A tyrosine, the last residue but one in the target chain, stands out in this site: the starting binder holds its backbone with hydrogen bonds and packs both a strand and a helix against it. The target is a haloacid dehalogenase-like hydrolase from Enterobacter, possibly just one domain of it, and the binder is a 69-residue miniprotein. Every structure and binding effect described here is a computational prediction, not a measurement.

Target sequence: MFDFYDFWCREDNQNDRLQRYMSRFRVDVKNGVPRETLNREYYRQFKGVSCRYLEEMGDEWFRRKPENEFFIESAVSALKSHQRQNMYIVFISGSMLPILSPIAKYLGVTDILCAPLIINDAGELTGEIGLPETIGAGKKDALMTFCRDKEINPADCYA

Starting binder: QPPPPVFMVTEWEGVEEAEERLSEEFLFGDLDIIVVLIPLDSKGSDPAERARRYEELKQYSKNVALIRR

The two are predicted to dock like this:
């Protein structure tokens, strides 16, 4: 998440924005700020940003990643092995689609359960996220909803 | 930088436990991707077949991060 935030700030020539956010984040962590609050603050950084622009930034961010420096090869091999064995793969993450979609597309993963971005009528992020927030117990809630919608028995899922 | 995150292969009720363990290592900047595996060749959610599948998947239960950082 922070590697993408750094990329976005550099593409916008906003180094001060990056430094202020990172400095506040480090202080908040030392002060014991709850993880949910830290996660919400990340998304507030994108208030007013075009959803389409952010998607383009995600695609470019991933495209610039050297495959051998970004992925752990043994993990990718295991994931591909599971796909060959007729395993359906779902990603669950506290991150957002602009970051996750290019990764999932590259790996052949079609379903992502992540932070629900709220987009206004102008196509801009509000800085708020919907429910469930895919952190902590929210990850399980998201999986339960997915299984219900797909008529999958949750007992058939492995993580 | 903390050590790379790990996969856990557990039954679905382990998603929160996997999240808790990953969160302790990922809290401050890594992607927190949990990979959920769903066998497409299961026939009618047979409990015995689920148990056999779970035992097979445990052999792949290695501490492996998907993304380097």
């Amino acid at each position: 998440m922070f590697d993408f935030y750094d990329f976005w700030c550099r593409e916008d020539n906003q180094n001060d924005r990056l430094q202020r956010y990172m400095s506040r984040f480090r202080v908040d962590v030392k002060n014991g700020v709850p993880r949910e609050t830290l996660n919400r603050e990340y998304y507030r950084q994108f208030k007013g940003v075009s959803c389409r622009y952010l998607e383009e930034m995600g695609d470019e961010w991933f495209r610039r990643k050297p495959e051998n420096e970004f992925f752990i090869e043994s993990a990718v091999s295991a994931l591909k092995s599971h796909q060959r064995q007729n395993m359906y793969i779902v990603f669950i993450s506290g991150s957002m689609l602009p970051i996750l979609s290019p990764i999932a597309k590259y790996l052949g993963v079609t379903d992502i359960l992540c932070a629900p971005l709220i987009i206004n009528d102008a196509g801009e992020l509000t800085g708020e996220i919907g429910l469930p927030e895919t952190i902590g117990a929210g990850k399980k809630d998201a999986l339960m909803t997915f299984c219900r919608d797909k008529e999958i028995n949750p007992a058939d899922c492995y993580a | 930088q903390p050590p790379p995150p790990v996969f856990m292969v557990t039954e679905w009720e382990g998603v929160e436990e996997a999240e808790e363990r990953l969160s302790e290592e990922f809290l401050f900047g890594d992607l927190d991707i949990i990979v959920v595996l769903i066998p497409l060749d299961s026939k009618g959610s047979d409990p015995a077949e689920r148990a056999r599948r779970y035992e097979e998947l445990k052999q792949y239960s290695k501490n492996v991060a998907l993304i380097r950082r």

That tyrosine is Tyr158. Nearby, binder residues 34 to 38 pair with the target strand running from Tyr88 to Ile92, while the binder's tail lies along target Phe70 to Ile72. Each round mutates the running best, which at first is the starting binder.

In round 1, the predicted effect of E19M, L37R, L66E and I67T on binding is unfavorable. No reliable pose emerges. Methionine cannot keep binder Glu19's salt bridges to target Arg35 and Lys139, and the other mutations put charged or polar groups where aliphatic side chains met the target, as Leu37 did at Tyr158. Any of these could be costly.

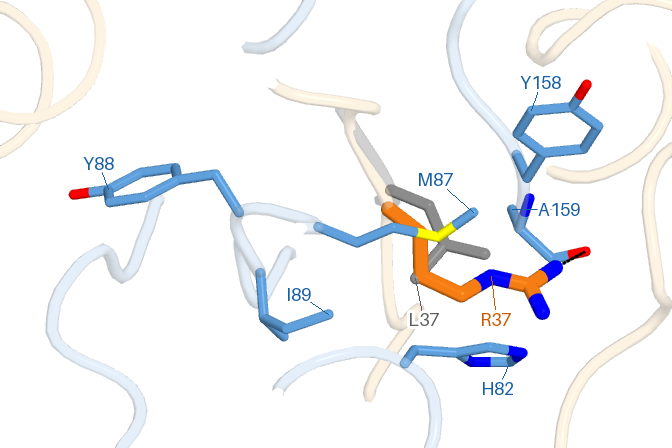
L37R near target His82 and Tyr158, with the old side chain gray, the new one orange and target residues blue. In every panel, a dashed line is a polar contact in that particular model; the text goes by what most predictions agree on, which may be fewer bonds.

Round 2 brings E19D and V35Q, which raise predicted binding and become part of the running best. The shorter Asp19 keeps the salt bridges to target Arg35 and Lys139, and Gln35 rests on target Phe91 as valine did. Binder Arg68 gains hydrogen bonds to the target backbone at Asn68 and Phe71, while contacts near the binder's N-terminus lapse. Neither mutation can be credited alone.

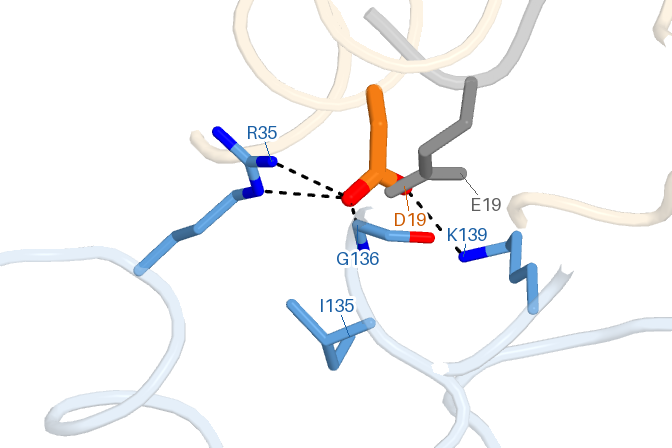
E19D beside target Arg35, Gly136 and Lys139.

In silico, round 3's Y60H should not appreciably alter affinity, and it is not kept. Binder Tyr60 leans on target His82, whereas the smaller histidine finds no lasting contact. That ring packing seems to be worth little.

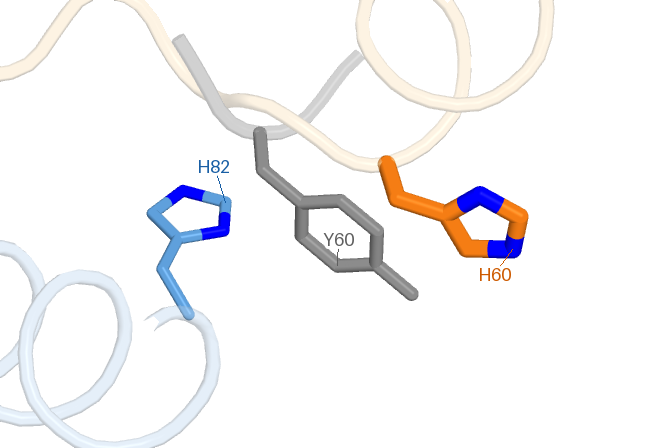
Y60H near target His82.

If F7I, W12Y, Q35M and N63D are engineered in, as in round 4, the target is expected to find the binder a looser partner. Binder Trp12 had packed against target Lys140 and Gln35 against Phe91, while Phe7 and Asn63 only grazed the target. The variant's placement is too uncertain to show which change matters.

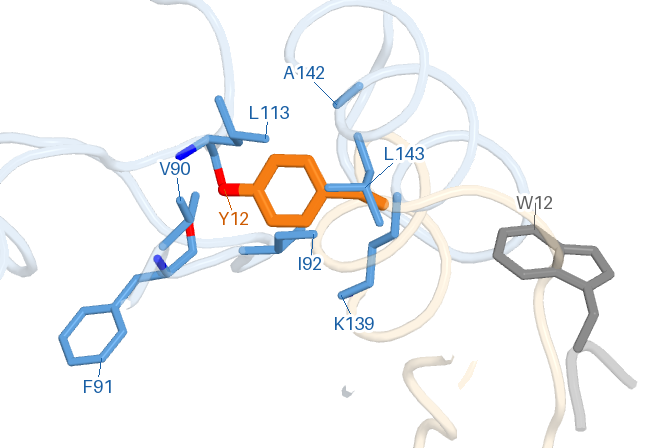
W12Y with target Ile92, Lys139 and Leu143.

Round 5 places F7H on the binder, and predicted binding is flat against the running best. His7 makes a backbone hydrogen bond with target Ala159, which phenylalanine had only brushed, while binder Val9 shifts its backbone bond from Ala159 to Cys157. The loop appears to trade one arrangement for an equivalent one, and Phe7 stays.

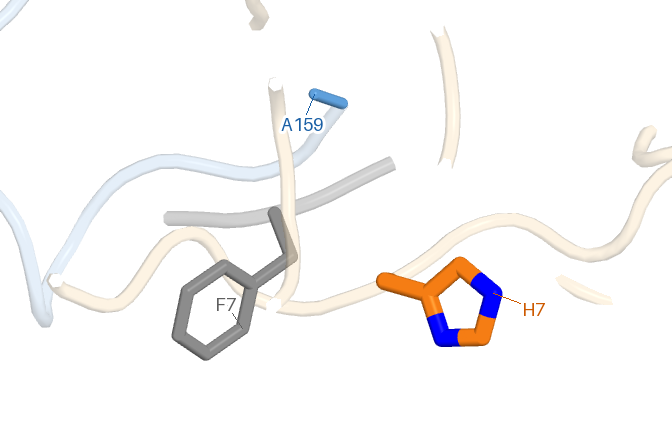
F7H beside target Ala159.

In round 6, I34M and V36W within the binder's strand strongly disfavor binding in the model, leaving no trustworthy pose. Both original residues pair with the target backbone, and binder Val36 fits among target Ile92, Leu143 and Cys157. An indole may be too large for that space and disrupt the pairing, although Met34 could contribute.

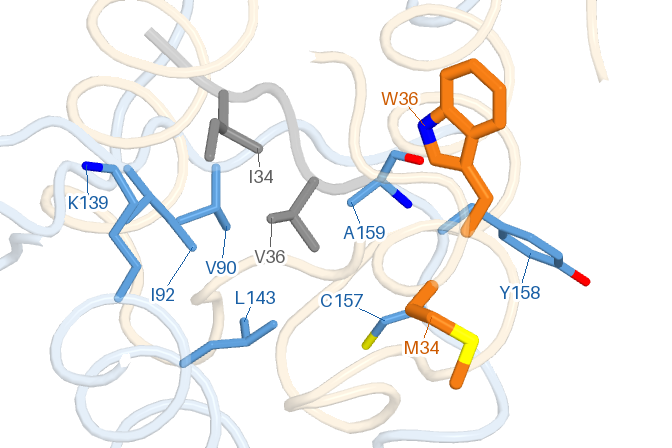
V36W and I34M among target Val90, Ile92, Leu143 and Cys157.

For round 7's F28L, the computed effect on binding is essentially nil. Binder Phe28 touches target Phe2 and Phe25. Leucine keeps Phe25 and exchanges Phe2 for Leu38 and Asn39, so an aromatic ring seems unnecessary here. The running best is unchanged.

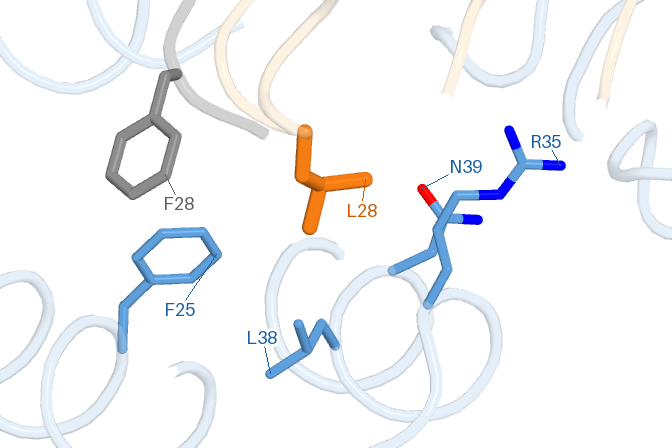
F28L near target Phe25, Leu38 and Asn39.

In round 8, F28P, I34T, V64E and I67V raise predicted binding by a large margin, and all are carried forward. Pro28 nestles against target Phe25, Leu38, Asn39 and Tyr42, and its ring may also stiffen the loop. Thr34 keeps the backbone bond to target Ile92 and now packs on that residue instead of Lys139. Glu64 hydrogen-bonds to target Ser74 and touches Ile72 and Ala75, where valine had no stable contact. Val67 still covers target Phe70 and Phe71 but no longer reaches Ile103.

Elsewhere, binder Trp12 moves from target Lys140 to His82, Tyr158 and Ala159, and Asp19 gives up its salt bridge to Arg35. With so much rearranged, the gain belongs to the set as a whole.

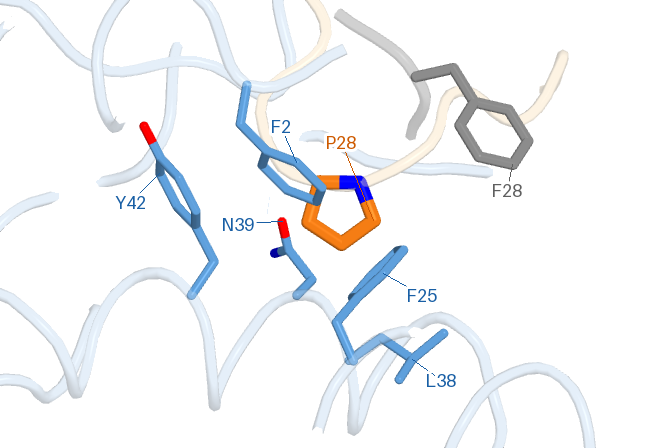
F28P with target Phe2, Phe25, Leu38, Asn39 and Tyr42.

R21A, Q35V, L40Y and L57D, in round 9, should sharply lower modelled affinity. The complex cannot be placed with confidence. Alanine lacks the side chain with which binder Arg21 reached the backbone of target Ala159, Tyr40 adds bulk by target Tyr88, and Asp57 puts a charge where leucine covered Tyr158. Val35 was compatible with the starting pose, so the others are likelier causes.

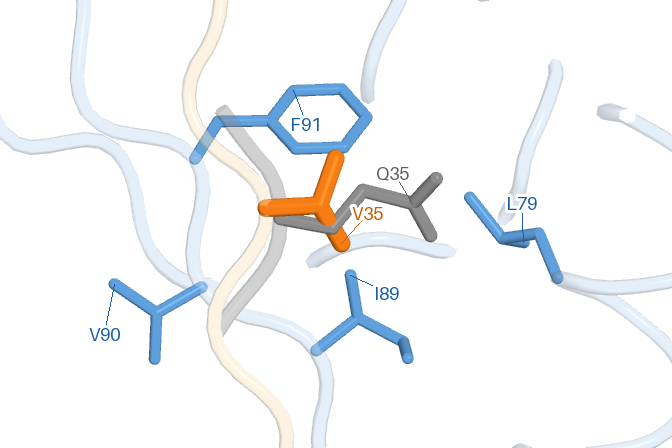
Q35V near target Leu79, Ile89 and Phe91.

With Y54L engineered in for round 10, the target is predicted to find the binder a tighter partner, and the mutation joins the running best. Leucine packs on target Tyr158 just as tyrosine did. Binder Arg53 now meets Tyr158 too, and Glu16 reaches target Ala155, though other contacts fade, including Arg21's hydrogen bond to Ala159. The smaller side chain plausibly lets its helix settle better around the target's ring.

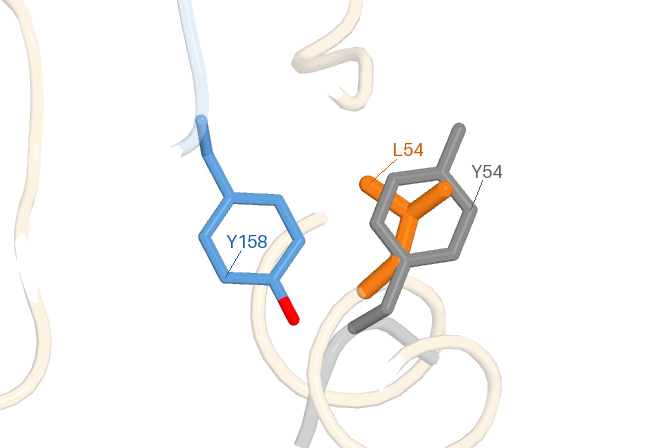
Y54L against target Tyr158.

Round 11 puts E25L, P28Y, Q35K and K43A on the binder, and predicted binding falls far below the running best. The pose shifts. Tyr28 lies by target Glu69 and Ile72, away from the patch around Phe25 that proline occupied. Lys35 hydrogen-bonds to target His82 but brings a charge among Leu79, Ile89 and Phe91. Positions 25 and 43 lose only marginal contacts. Binder Glu13 and Val15 also lose their backbone bonds to target Ala159 and Cys157, so the new contacts seem poor compensation.

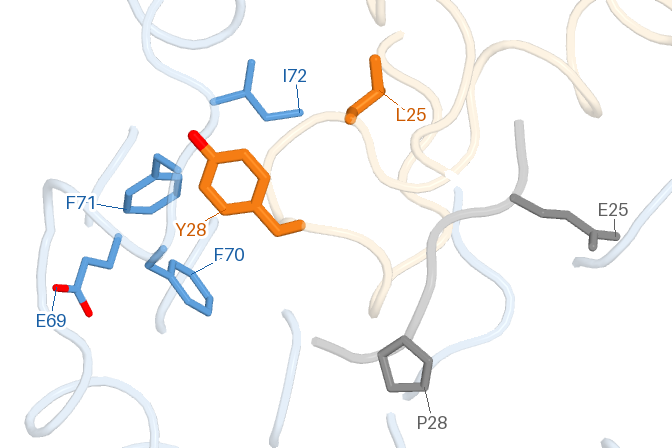
P28Y and E25L, with target Glu69, Phe70, Phe71 and Ile72.

In round 12, E25R, L27G, G29R and D32G strongly disfavor computed binding. Binder Asp32 had hydrogen-bonded to target Ser93 and Gly94 and formed a salt bridge with Lys139, whereas glycine offers only a backbone bond to Lys139. Gly27 forfeits leucine's contact with target Phe25, and Arg25 finds no steady partner. Arg29 loses glycine's backbone bonds to target Met1 and Phe2 and lands near the like charge of target Lys65. The loop is stripped of several anchors at once.

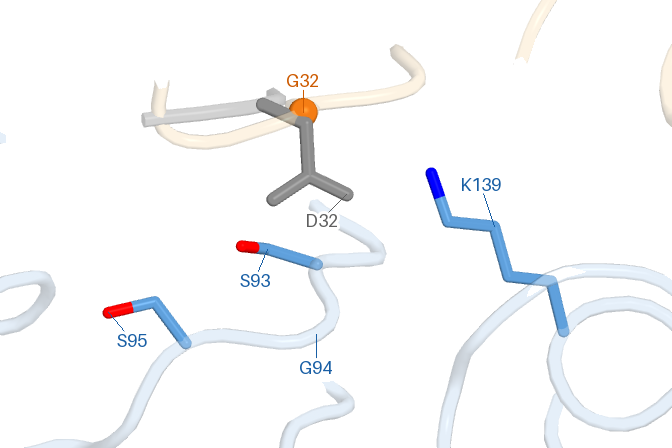
D32G beside target Ser93, Gly94 and Lys139.

The predicted effect of round 13's L22V, T34V, R50Q and L66Q is strongly unfavorable, and no dependable pose remains. Valine shortens the side chain that reached target Lys140 and Ala159 from position 22, and at position 34 it removes the hydroxyl bonded to target Lys139. Gln50 cannot keep arginine's salt bridge to target Asp156. Gln66 brings an amide to the nonpolar patch of target Ala75, Val76, Leu79 and Phe91. These possible costs cannot be separated.

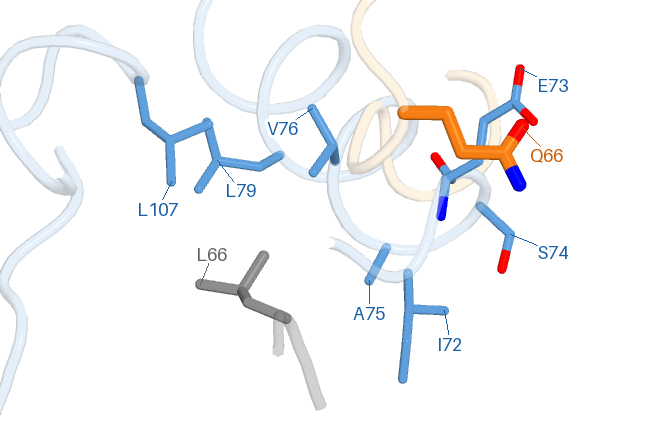
L66Q near target Ile72, Ala75, Val76 and Leu79.

In round 14, R21A, L22Y, E25K and D32G lower predicted binding steeply. Gly32 again lacks aspartate's bonds to target Ser93 and Gly94 and its salt bridge. The pose shifts, and none of the other new residues holds on to the target, where binder Arg21 and Leu22 had both packed on Ala159. Losing the carboxylate and loosening this helix may both contribute.

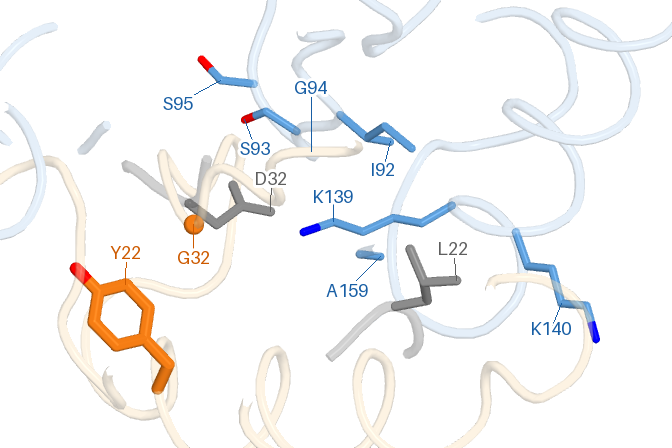
D32G and L22Y, with target Ser93, Lys139, Lys140 and Ala159.

In silico, round 15's L40R should leave affinity about where it is, and it is not adopted. Like leucine, Arg40 makes a backbone bond with target Asn86 and packs on Asn86 and Tyr88. Its long aliphatic stem can evidently stand in for leucine.

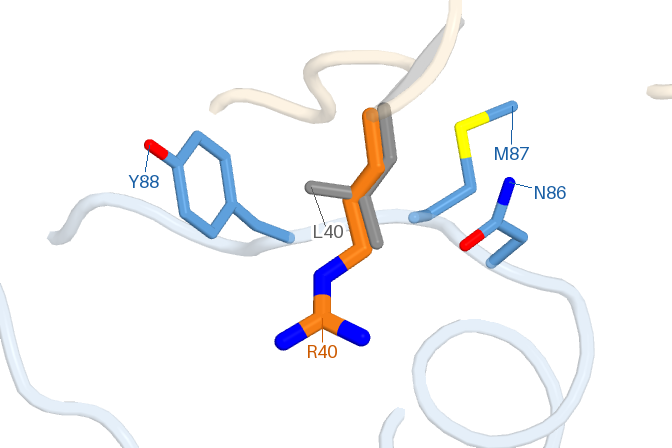
L40R beside target Asn86, Met87 and Tyr88.

If L40R and G44N go in together, as in round 16, the target is expected to find the binder a much looser partner. Arg40 behaves as before, which points to G44N, at least in this pairing. Asn44 actually gains a backbone hydrogen bond with target Asp156, which glycine only skimmed, but binder Leu27 and Pro28 lose contact with target Phe25 and Asn39, respectively. The local contacts do not explain the drop. Perhaps this loop needs a backbone shape that glycine adopts most easily.

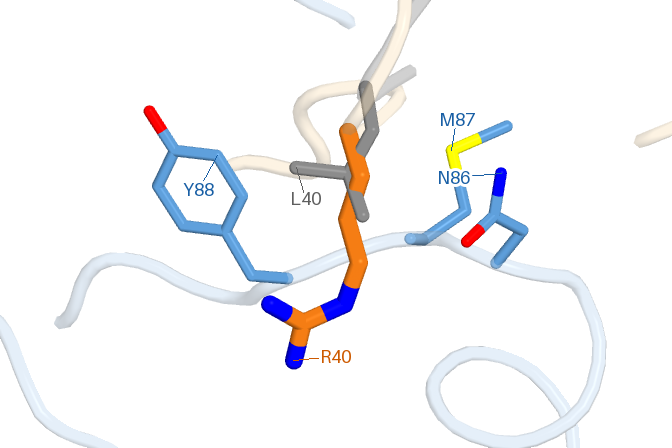
L40R, from the pair with G44N, near target Asn86 and Tyr88.

Round 17 puts S23A, G29R, D32G and S42P on the binder, and predicted binding is far down against the running best. No convincing pose is found. The serines had touched target Gly136 and Asp156, and the other mutations repeat round 12's changes to the loop that grips target Met1, Ser93 and Lys139. Every variant carrying D32G fares badly, though it is never tested alone.

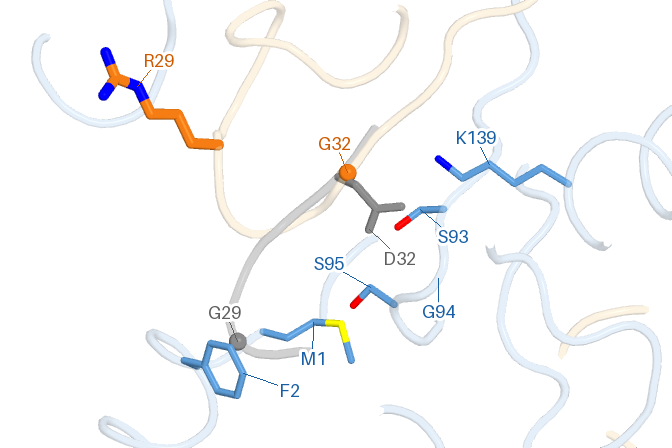
D32G and G29R near target Met1, Phe2, Ser93 and Lys139.

In round 18, E25W, I38D, L40A and S45R are predicted to disfavor binding heavily, and the pose is left unresolved. Binder Ile38 had sat among target Tyr88, Ile152 and Cys157, a largely nonpolar setting ill suited to a carboxylate. Ala40 offers less surface to Tyr88, Arg45 replaces a serine bonded to target Asp156, and Trp25 adds bulk at a marginal contact. Asp38 is the chemically obvious suspect, but it is not isolated.

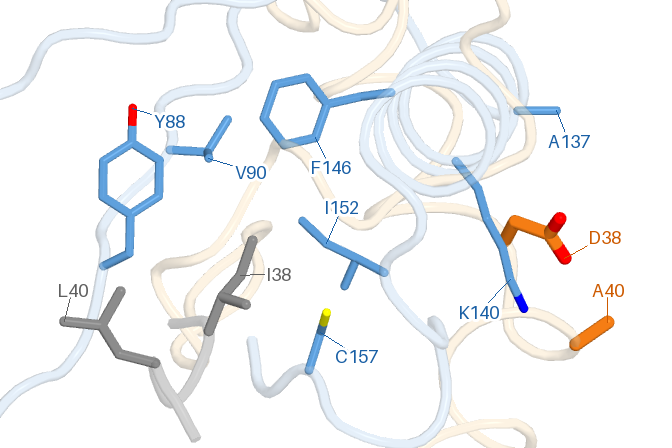
I38D and L40A with target Tyr88, Ile152 and Cys157.

For Y60H in round 19, the computed effect on binding is again negligible, and it is not kept. Binder Tyr60 now hydrogen-bonds to target Ser81 and packs on Ser81 and Gln85, and histidine retains none of this. As in round 3, visible contacts prove dispensable.

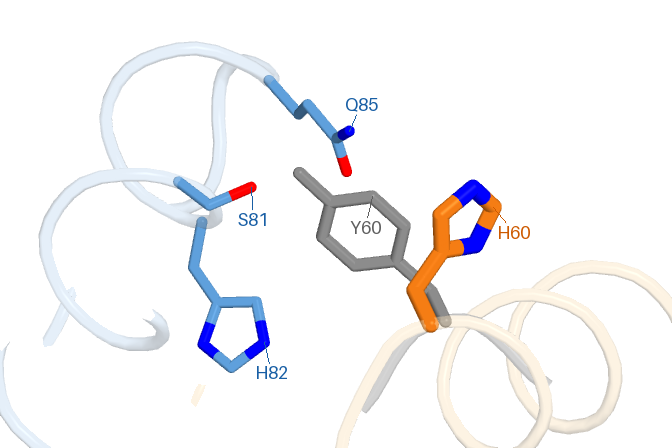
Y60H near target Ser81, His82 and Gln85.

The best design overall is the one from round 10, carrying E19D, F28P, I34T, V35Q, Y54L, V64E and I67V. Its interface is modelled with confidence, and it is predicted to bind far better than the starting binder.

Final binder: QPPPPVFMVTEWEGVEEADERLSEEFLPGDLDITQVLIPLDSKGSDPAERARRLEELKQYSKNEALVRR

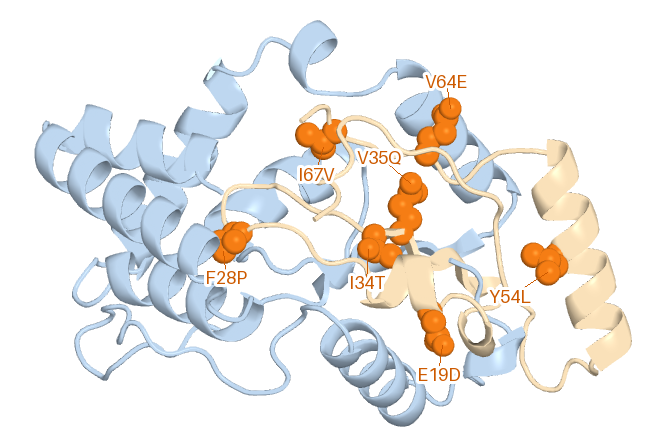
The final complex, with the target pale blue, the binder pale orange and side chains that differ from the start as orange spheres.

The predictions favor a binder that pairs its backbone with the target's Tyr88 to Ile92 strand and supplies compact aliphatic side chains, Val36 and Ile38, to the surface formed by target Tyr88, Ile92, Leu143, Ile152 and Cys157. Around target Tyr158 they favor leucine over tyrosine at binder position 54, the only gain traced to a single mutation, alongside Leu37 and Leu57. Binder Pro28 suits the patch by target Phe25 and Tyr42, and Leu66 and Val67 suit the nonpolar stretch from target Phe70 to Leu79. The favored polar partners are binder Asp32 and Thr34 for target Lys139, Asp19 for Lys140, Arg50 for Asp156 and Glu64 for Ser74.

Binder positions 7, 40 and 60 tolerate the single substitutions tried. The predictions argue against bulk at position 36, charge or polarity at 37, 38, 57 and 66, removal of the Asp32 carboxylate, and replacement of Gly29 or Gly44. Most of these cautions come from combined mutations, so they remain inferences.